# Side-chain swaps in an antibody Fv against MraZ

The target is the transcriptional regulator MraZ from unclassified Elusimicrobiota, possibly one domain of it: MKTFYGEYQFVMDSKNRVFIPSKFRDELKKENGNFFMVTIGLDGCLYVFLPSVWSELIKNNMEVFRADNKEEERAFKRFFFSNAFEATIDEQGRIVINQSHKNYSGIKKDVFIIGAGNKIELWAKEKWERYRKSKIEKSLTKFSKILDI

Starting Fv, numbered sequentially along each chain: VH: EVQLLESGGGLVQPGGSLRLSCAASGFTFDNNLMSWVRQAPGKGLEWVSSIMDDDDNTYYADSVKGRFTISRDNSKNTLYLQMNSLRAEDTAVYYCARILIVSNWTDGNTVVWGQGTTVTVSS VL: QAVLTQPASLSASPGASASLTCTLRSGINVDYFIIYWYQQKPGSPPQYLLRYFAELMKQQGSGVPSRFSGSKDASANAGILLISGLQSEDEADYYCMIMLGNDLVFGGGTKLTVL

Here is the predicted structure of the unmutated complex.
Amino acid sequence: MKTFYGEYQFVMDSKNRVFIPSKFRDELKKENGNFFMVTIGLDGCLYVFLPSVWSELIKNNMEVFRADNKEEERAFKRFFFSNAFEATIDEQGRIVINQSHKNYSGIKKDVFIIGAGNKIELWAKEKWERYRKSKIEKSLTKFSKILDI
Amino acid sequence: EVQLLESGGGLVQPGGSLRLSCAASGFTFDNNLMSWVRQAPGKGLEWVSSIMDDDDNTYYADSVKGRFTISRDNSKNTLYLQMNSLRAEDTAVYYCARILIVSNWTDGNTVVWGQGTTVTVSS
Amino acid sequence: QAVLTQPASLSASPGASASLTCTLRSGINVDYFIIYWYQQKPGSPPQYLLRYFAELMKQQGSGVPSRFSGSKDASANAGILLISGLQSEDEADYYCMIMLGNDLVFGGGTKLTVL
């Protein structure tokens, strides 16, 4: 299983293109791929998948997106798939972010690119910084209590 | 309506040059992969060259690398293929094609082909 | 080794179904690629039919009848174009294509004859 780690910051250009870090692009090259699958993610980010990971996700009938309420589950899956687009990578290692993805994510200029295990996440700078302070700091406090053995 | 119209084909001697044009209408080149694909008489489709966004994102088949140059003029919405050092094996119908690189999966207009222009390389 | 291999010809009767295969070279996994399909009639440019990545991720070209459909056979490492209810106007050359890196790669094409 390919695993993506690290945090990077890039600037989206005037043609709505964002660099994908070379370490992340190397995994695409290993499978002879030319695109990442991009869709909406939880917490207002974008999810970016290798074709191999996307294929596996589809085969598993999106098991990662289960909810107790079947109506809500269907609604999320529809939103997730209707916003899933291939993003072809160019010679310089950039992908285009379409308008619907810009609207959802709030990405305007600064983009944080996060290795998130089996996928990559794209965040508007302001949303990522807010998420870190409000969510990650609270989680670390909980783990600090556990790790203070 | 998306339309592509090629021009500039003709008869040329080996070693000669020719410039093909593809006039596009109904879209801007942004977020598109523009390609040249050729078909020799009685043969299949063969990719020649592509350009994405600008001149820095050009791609060529090995058979034409160093001899052909793809370019575009966004103000004229026109794609070009400059063909130099032409050989008999370059004889073909040359098609222009547009492939959306960011598209939804419900829009059936992802790939559009032009009508083709004929290049004959013969002494 | 060709990257995409298609049978040179296929014959089928009117009203029957034809299954056109597009086999990828060993080491290139069909499950990771979008398979594009084109129809070409004599003297005409190619026409876009459809593209297929998975059952939940596929696209019919504008104006293309629903009797044209795409699929994959992972065990054969192949893309499949199925044409059901064959009509005489379906007699044509059919090409598959993938993007390998940033190169477009076409299969050799299959001539479908409707007899």

All structures and effects on binding are computed rather than measured, and reflect how a predictive model judges the interface.

## Heavy-chain CDR-H2, CDR-H3 and the light-chain contacts

The first variant, heavy-chain N57->W with light-chain F53->Y, is predicted to destabilize the complex relative to its parent, the starting design. In the parent, N57 hydrogen-bonds to target Q92 and the E91 backbone, while F53 lies against target F35, W54, S55 and I58. The variant cannot be placed reliably, so its contacts are unknown. Tryptophan may break the polar bonds, and a hydroxyl may suit the largely hydrophobic patch poorly.

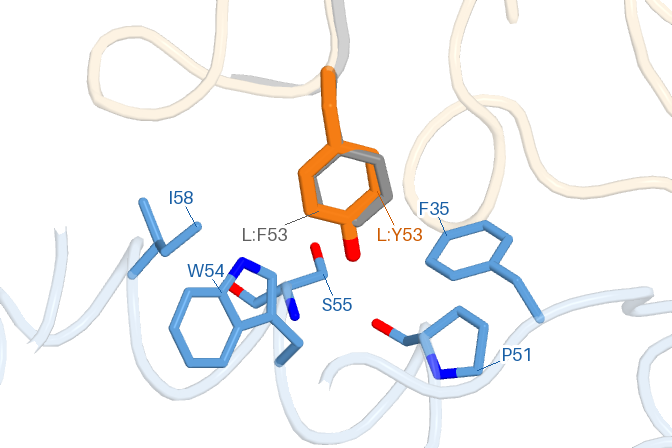
Light-chain F53->Y laid onto the parent's pose, with the old side chain gray, the new one orange and target F35, W54, S55 and I58 blue. These views use one predicted model apiece and draw its polar contacts as dashes; the description keeps to bonds found in a majority of the models.

Pairing heavy-chain D54->G with light-chain D31->R is also predicted to destabilize the complex. D54 forms salt bridges with target K15 and R17, as D31 does with target K59. No dependable arrangement emerges afterward, plausibly because both acids are gone and arginine brings positive charge toward a lysine.

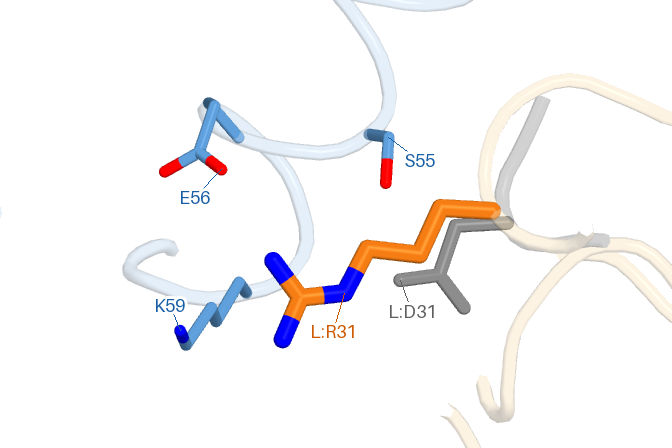
Light-chain D31->R near target S55, E56 and K59.

With light-chain Y32->H and L100->H, the prediction is a less stable complex. Y32 rests against target E31 and S52, and L100 against target N32. The histidines' positions are uncertain, but their small polar rings may not reproduce this packing.

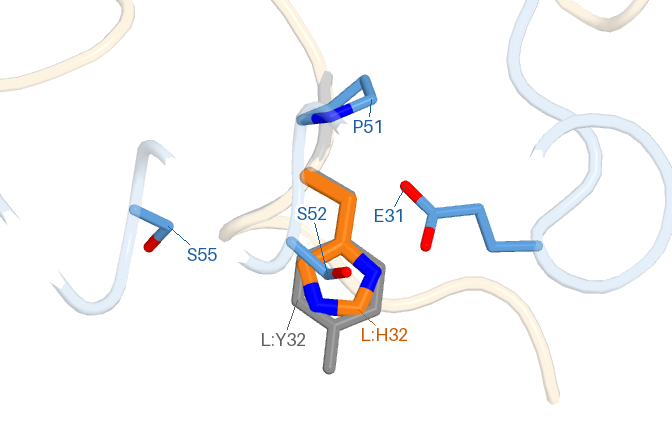
Light-chain Y32->H beside target E31, P51, S52 and S55.

Heavy-chain M52->W and V102->T together are predicted to destabilize the complex. The parent sets M52 against target T88 and D90, and V102 against target V96. The variant's geometry is unresolved, though a rigid indole could crowd the first site and threonine adds polarity to the second.

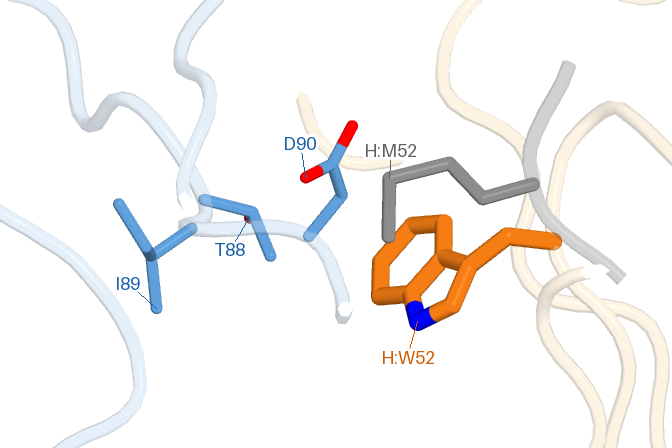
Heavy-chain M52->W with target T88, I89 and D90.

Heavy-chain N57->K plus light-chain Y32->I lowers the predicted stability. Although lysine might seem to suit target D90 and E91, no convincing binding mode appears. Losing the amide's hydrogen bonds, or the tyrosine's contact with target E31 and S52, may outweigh any attraction.

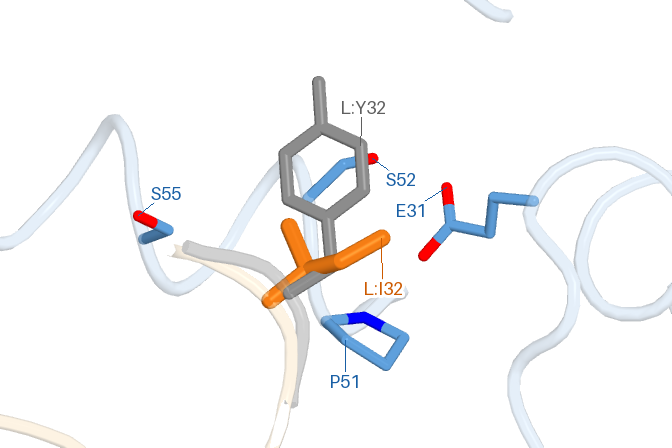
Light-chain Y32->I near target E31, P51, S52 and S55.

A variant carrying heavy-chain N57->L and light-chain M99->Q is predicted to destabilize the complex. Leucine is close to asparagine in size, but its side chain cannot hydrogen-bond to target E91 or Q92. Glutamine replaces a methionine that leans on target N34. The new contacts are unclear, and either swap could be responsible.

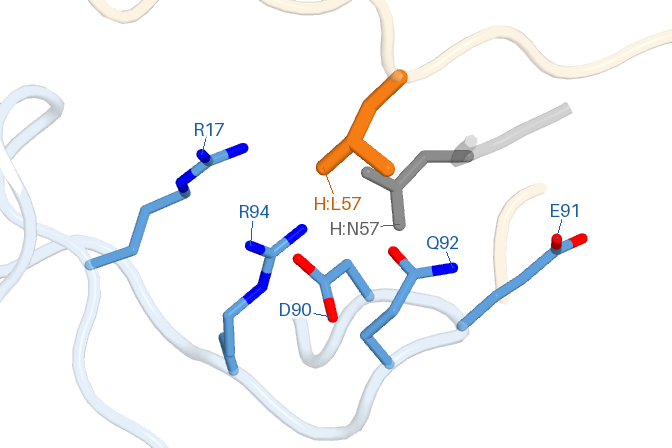
Heavy-chain N57->L among target R17, D90, E91, Q92 and R94.

For heavy-chain I101->S with light-chain R51->H, the expected effect is destabilizing. I101 touches target T88, and the framework residue R51 forms a salt bridge with target E86. The variant's placement is doubtful, but serine offers less packing surface, and a short, mostly neutral histidine is unlikely to keep the bridge.

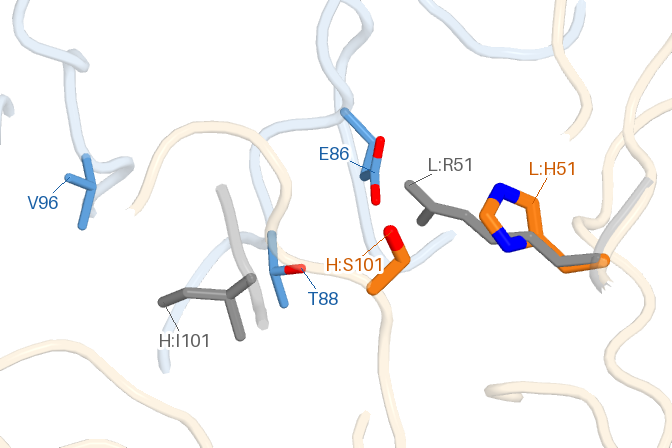
Heavy-chain I101->S and light-chain R51->H laid onto the parent's pose, with target E86, T88 and V96.

Combining heavy-chain D53->A with light-chain A54->V is predicted to destabilize the complex. D53 lies near the like-charged target D90, so its removal might have helped, whereas valine may be too bulky where A54 meets target I58. Without a trustworthy model of the variant, the cause stays open.

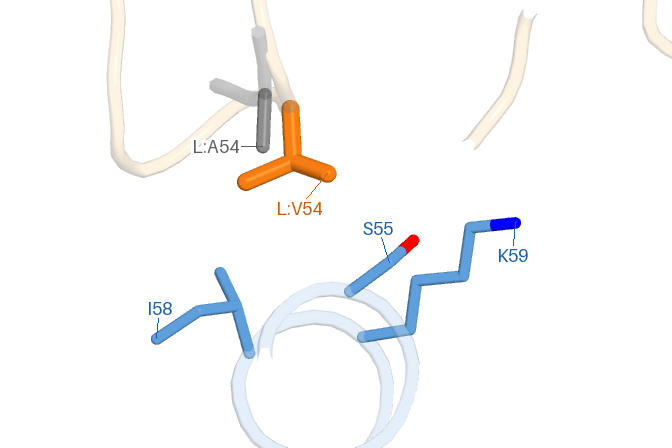
Light-chain A54->V beside target S55, I58 and K59.

Heavy-chain D54->S and light-chain L56->N give a complex predicted to be less stable. Serine lacks the charge that pairs with target K15 and R17, and asparagine is a polar substitute for the leucine against target F81. Either loss could matter, although no firm structure shows which.

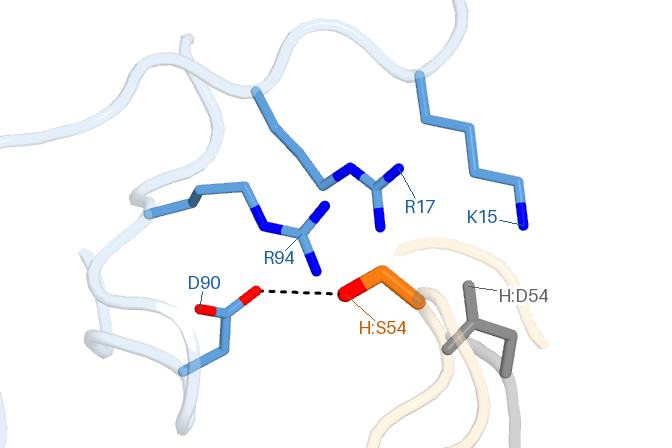
Heavy-chain D54->S with target K15, R17, D90 and R94.

## Heavy-chain CDR-H1 and CDR-H3, with light-chain CDR-L1 and CDR-L2

Heavy-chain N31->Y with V102->I is predicted to stabilize the complex relative to the starting design. N31 only grazes target V96, whereas Y31 packs against target K15 and V96 and hydrogen-bonds to N16 and the K15 backbone. I102 keeps the contact with target V96 and extends to N98. Both larger side chains appear to fill unused space, though their contributions cannot be separated. This variant becomes the parent.

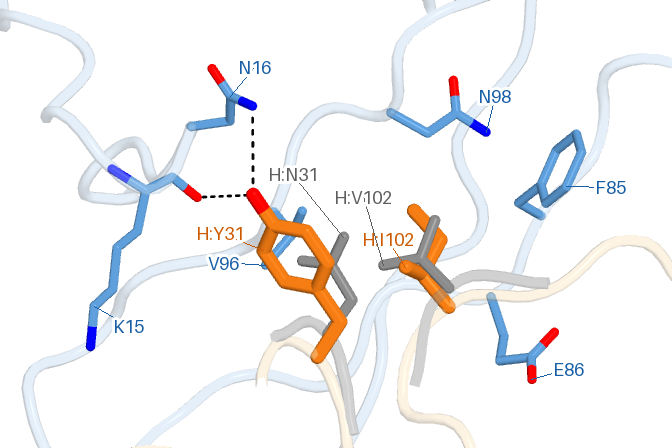
Heavy-chain N31->Y and V102->I with target K15, N16, F85, V96 and N98.

On this parent, heavy-chain Y31->M with light-chain F33->I is predicted to destabilize the complex greatly. Methionine lacks the ring and hydroxyl that tyrosine presents to target K15 and N16, and isoleucine replaces a ring resting on target N32. The variant finds no well-defined position, possibly through loss of these contacts.

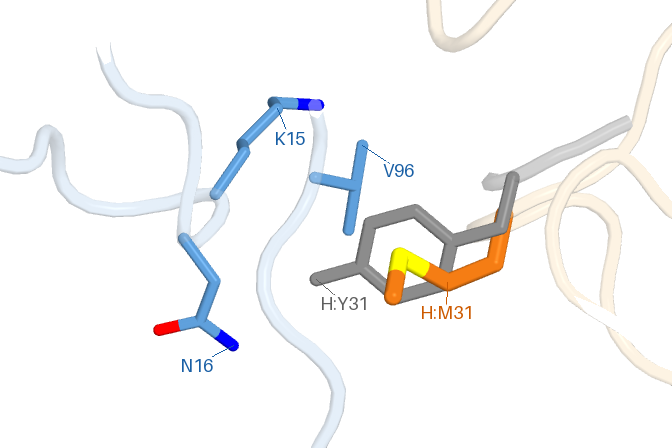
Heavy-chain Y31->M near target K15, N16 and V96.

Heavy-chain I101->L plus light-chain F33->N brings a large fall in predicted stability. The parent's residues meet target T88 and N32, respectively, and their replacements cannot be located with confidence. Leucine's different branching may fit poorly, or asparagine may be too polar for its site.

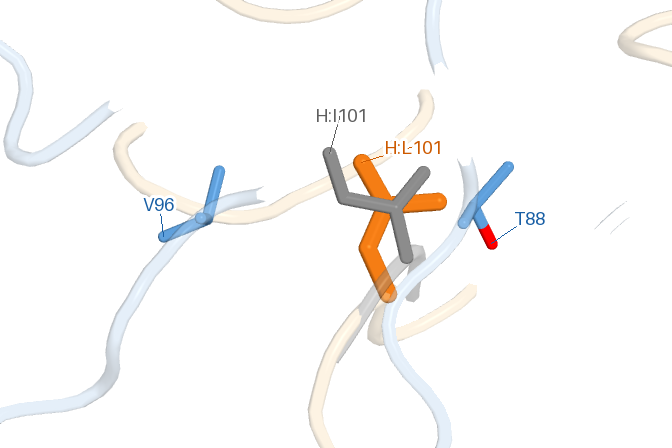
Heavy-chain I101->L beside target T88 and V96.

Light-chain D31->S and F33->Y are predicted to destabilize the complex strongly. Serine cannot keep the salt bridge to target K59, and tyrosine adds a hydroxyl to the ring beside target N32. The resulting arrangement is uncertain, but a cost for losing the bridge would agree with the earlier light-chain D31->R variant.

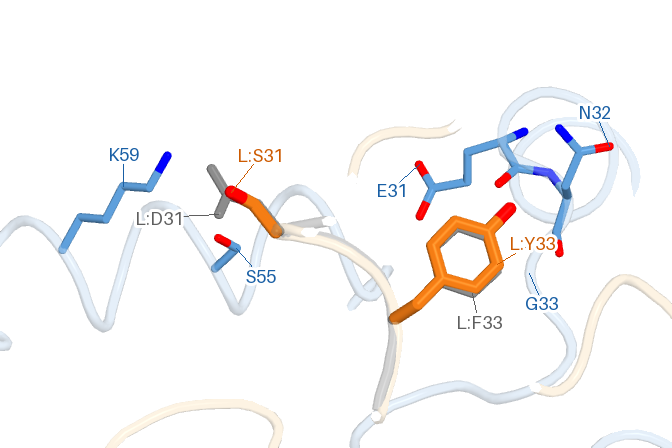
Light-chain D31->S and F33->Y laid onto the parent's pose, with target E31, N32, G33, S55 and K59.

With light-chain F53->L and A54->T, the complex is predicted to be far less stable. F53 spans target F35, P51, W54, S55 and I58, and A54 also meets I58. No reliable fit is found, perhaps because leucine covers less of the patch or threonine crowds its edge.

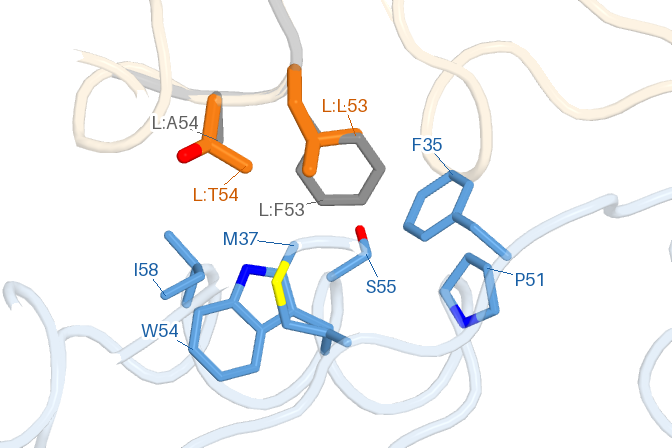
Light-chain F53->L and A54->T with target F35, M37, P51, W54, S55 and I58.

Heavy-chain W105->F with light-chain F33->L is predicted to stabilize the complex. F105 still lies against target E86 but loses the tryptophan's hydrogen bond, and L33 only brushes target N32. Elsewhere, heavy-chain S103 gains a backbone-to-backbone hydrogen bond with target E86, and the light-chain G27 backbone bonds to target N32. The smaller side chains may let the loops settle closer. Both swaps pass into the parent.

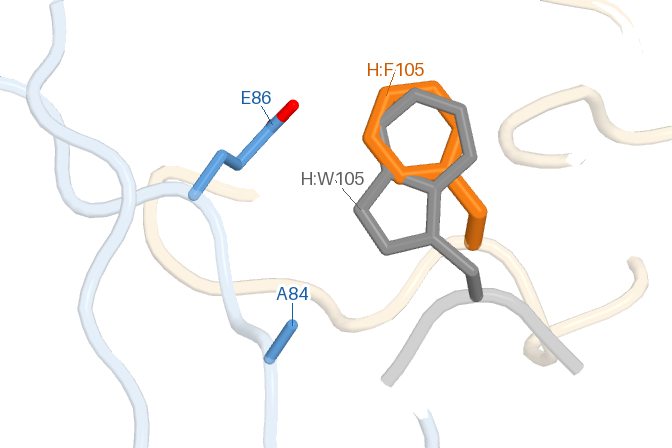
Heavy-chain W105->F beside target A84 and E86.

Heavy-chain Y31->G together with light-chain A54->S sharply reduces the predicted stability. Glycine removes the side chain that reaches target K15, N16 and V96, while serine puts a hydroxyl by target I58. Either could hurt, and the model is too uncertain to distinguish them.

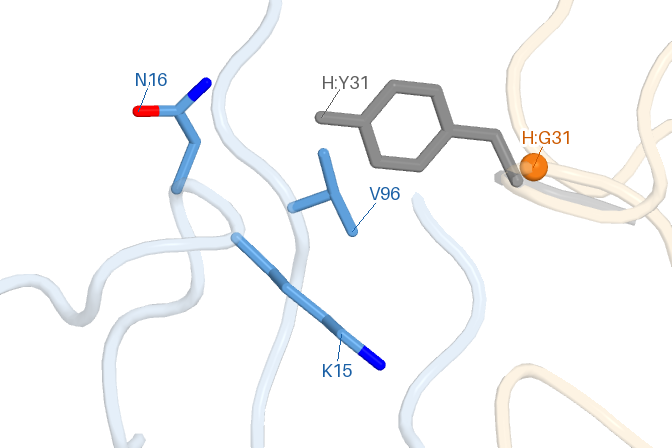
Heavy-chain Y31->G with target K15, N16 and V96.

Heavy-chain F29->L and L100->E are predicted to stabilize the complex, and both are kept. Position 29 has no persistent target contact before or after, and E100 loses the leucine's faint touch on target E86. Heavy-chain Y31 also gives up its hydrogen bond to target N16. The contacts do not explain this gain.

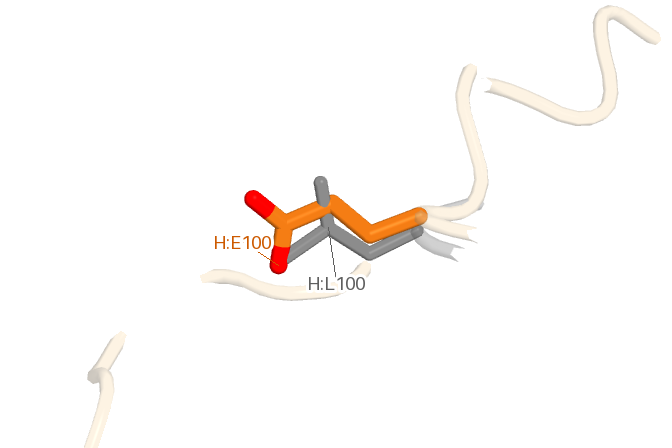
Heavy-chain L100->E, with no target residue close enough to draw.

## The interface as a whole

The best design carries heavy-chain F29->L, N31->Y, L100->E, V102->I and W105->F, plus light-chain F33->L. Its complex is predicted to be far more stable than the starting one, with moderate confidence in the modelled interface.

Its sequence: VH: EVQLLESGGGLVQPGGSLRLSCAASGFTLDYNLMSWVRQAPGKGLEWVSSIMDDDDNTYYADSVKGRFTISRDNSKNTLYLQMNSLRAEDTAVYYCARIEIISNFTDGNTVVWGQGTTVTVSS VL: QAVLTQPASLSASPGASASLTCTLRSGINVDYLIIYWYQQKPGSPPQYLLRYFAELMKQQGSGVPSRFSGSKDASANAGILLISGLQSEDEADYYCMIMLGNDLVFGGGTKLTVL

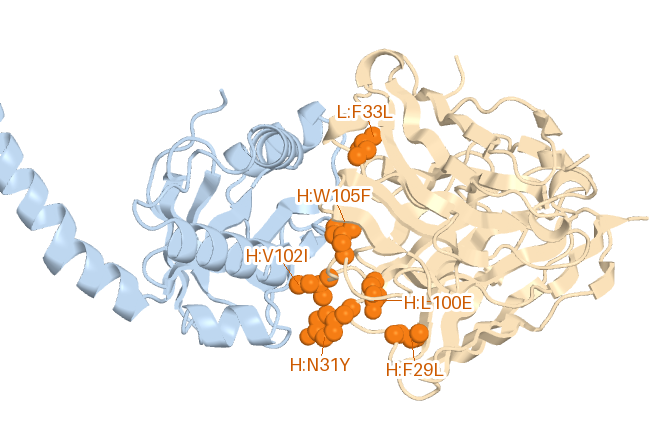
The final complex, with the target pale blue, the binder pale orange and side chains that differ from the start as orange spheres.

Because every variant changes two residues, preferences at single positions are inferences. On the heavy chain, the predictions favor tyrosine at 31, reaching target V96 and the K15 backbone, and isoleucines at 101 and 102, covering target T88, F85, V96 and N98. They also favor a CDR-H3 backbone close enough to hydrogen-bond with target E86 and T88, and a small amide at 57 for target E91 and Q92. An acid in CDR-H2 appears to suit target R17, a role held by heavy-chain D54 at the start and D53 at the end.

On the light chain, the predictions favor phenylalanine at 53, a small alanine at 54 and hydrophobic L56 and M57 over the target surface formed by F35, M37, W54, I58 and F81. Light-chain D31 and R51 supply the opposite charges for target K59 and E86. Trimming heavy-chain 105 to phenylalanine and light-chain 33 to leucine is favored as a pair. The predictions argue against removing salt-bridging charges, replacing heavy-chain Y31 or N57, and adding polarity or bulk at light-chain 53 and 54.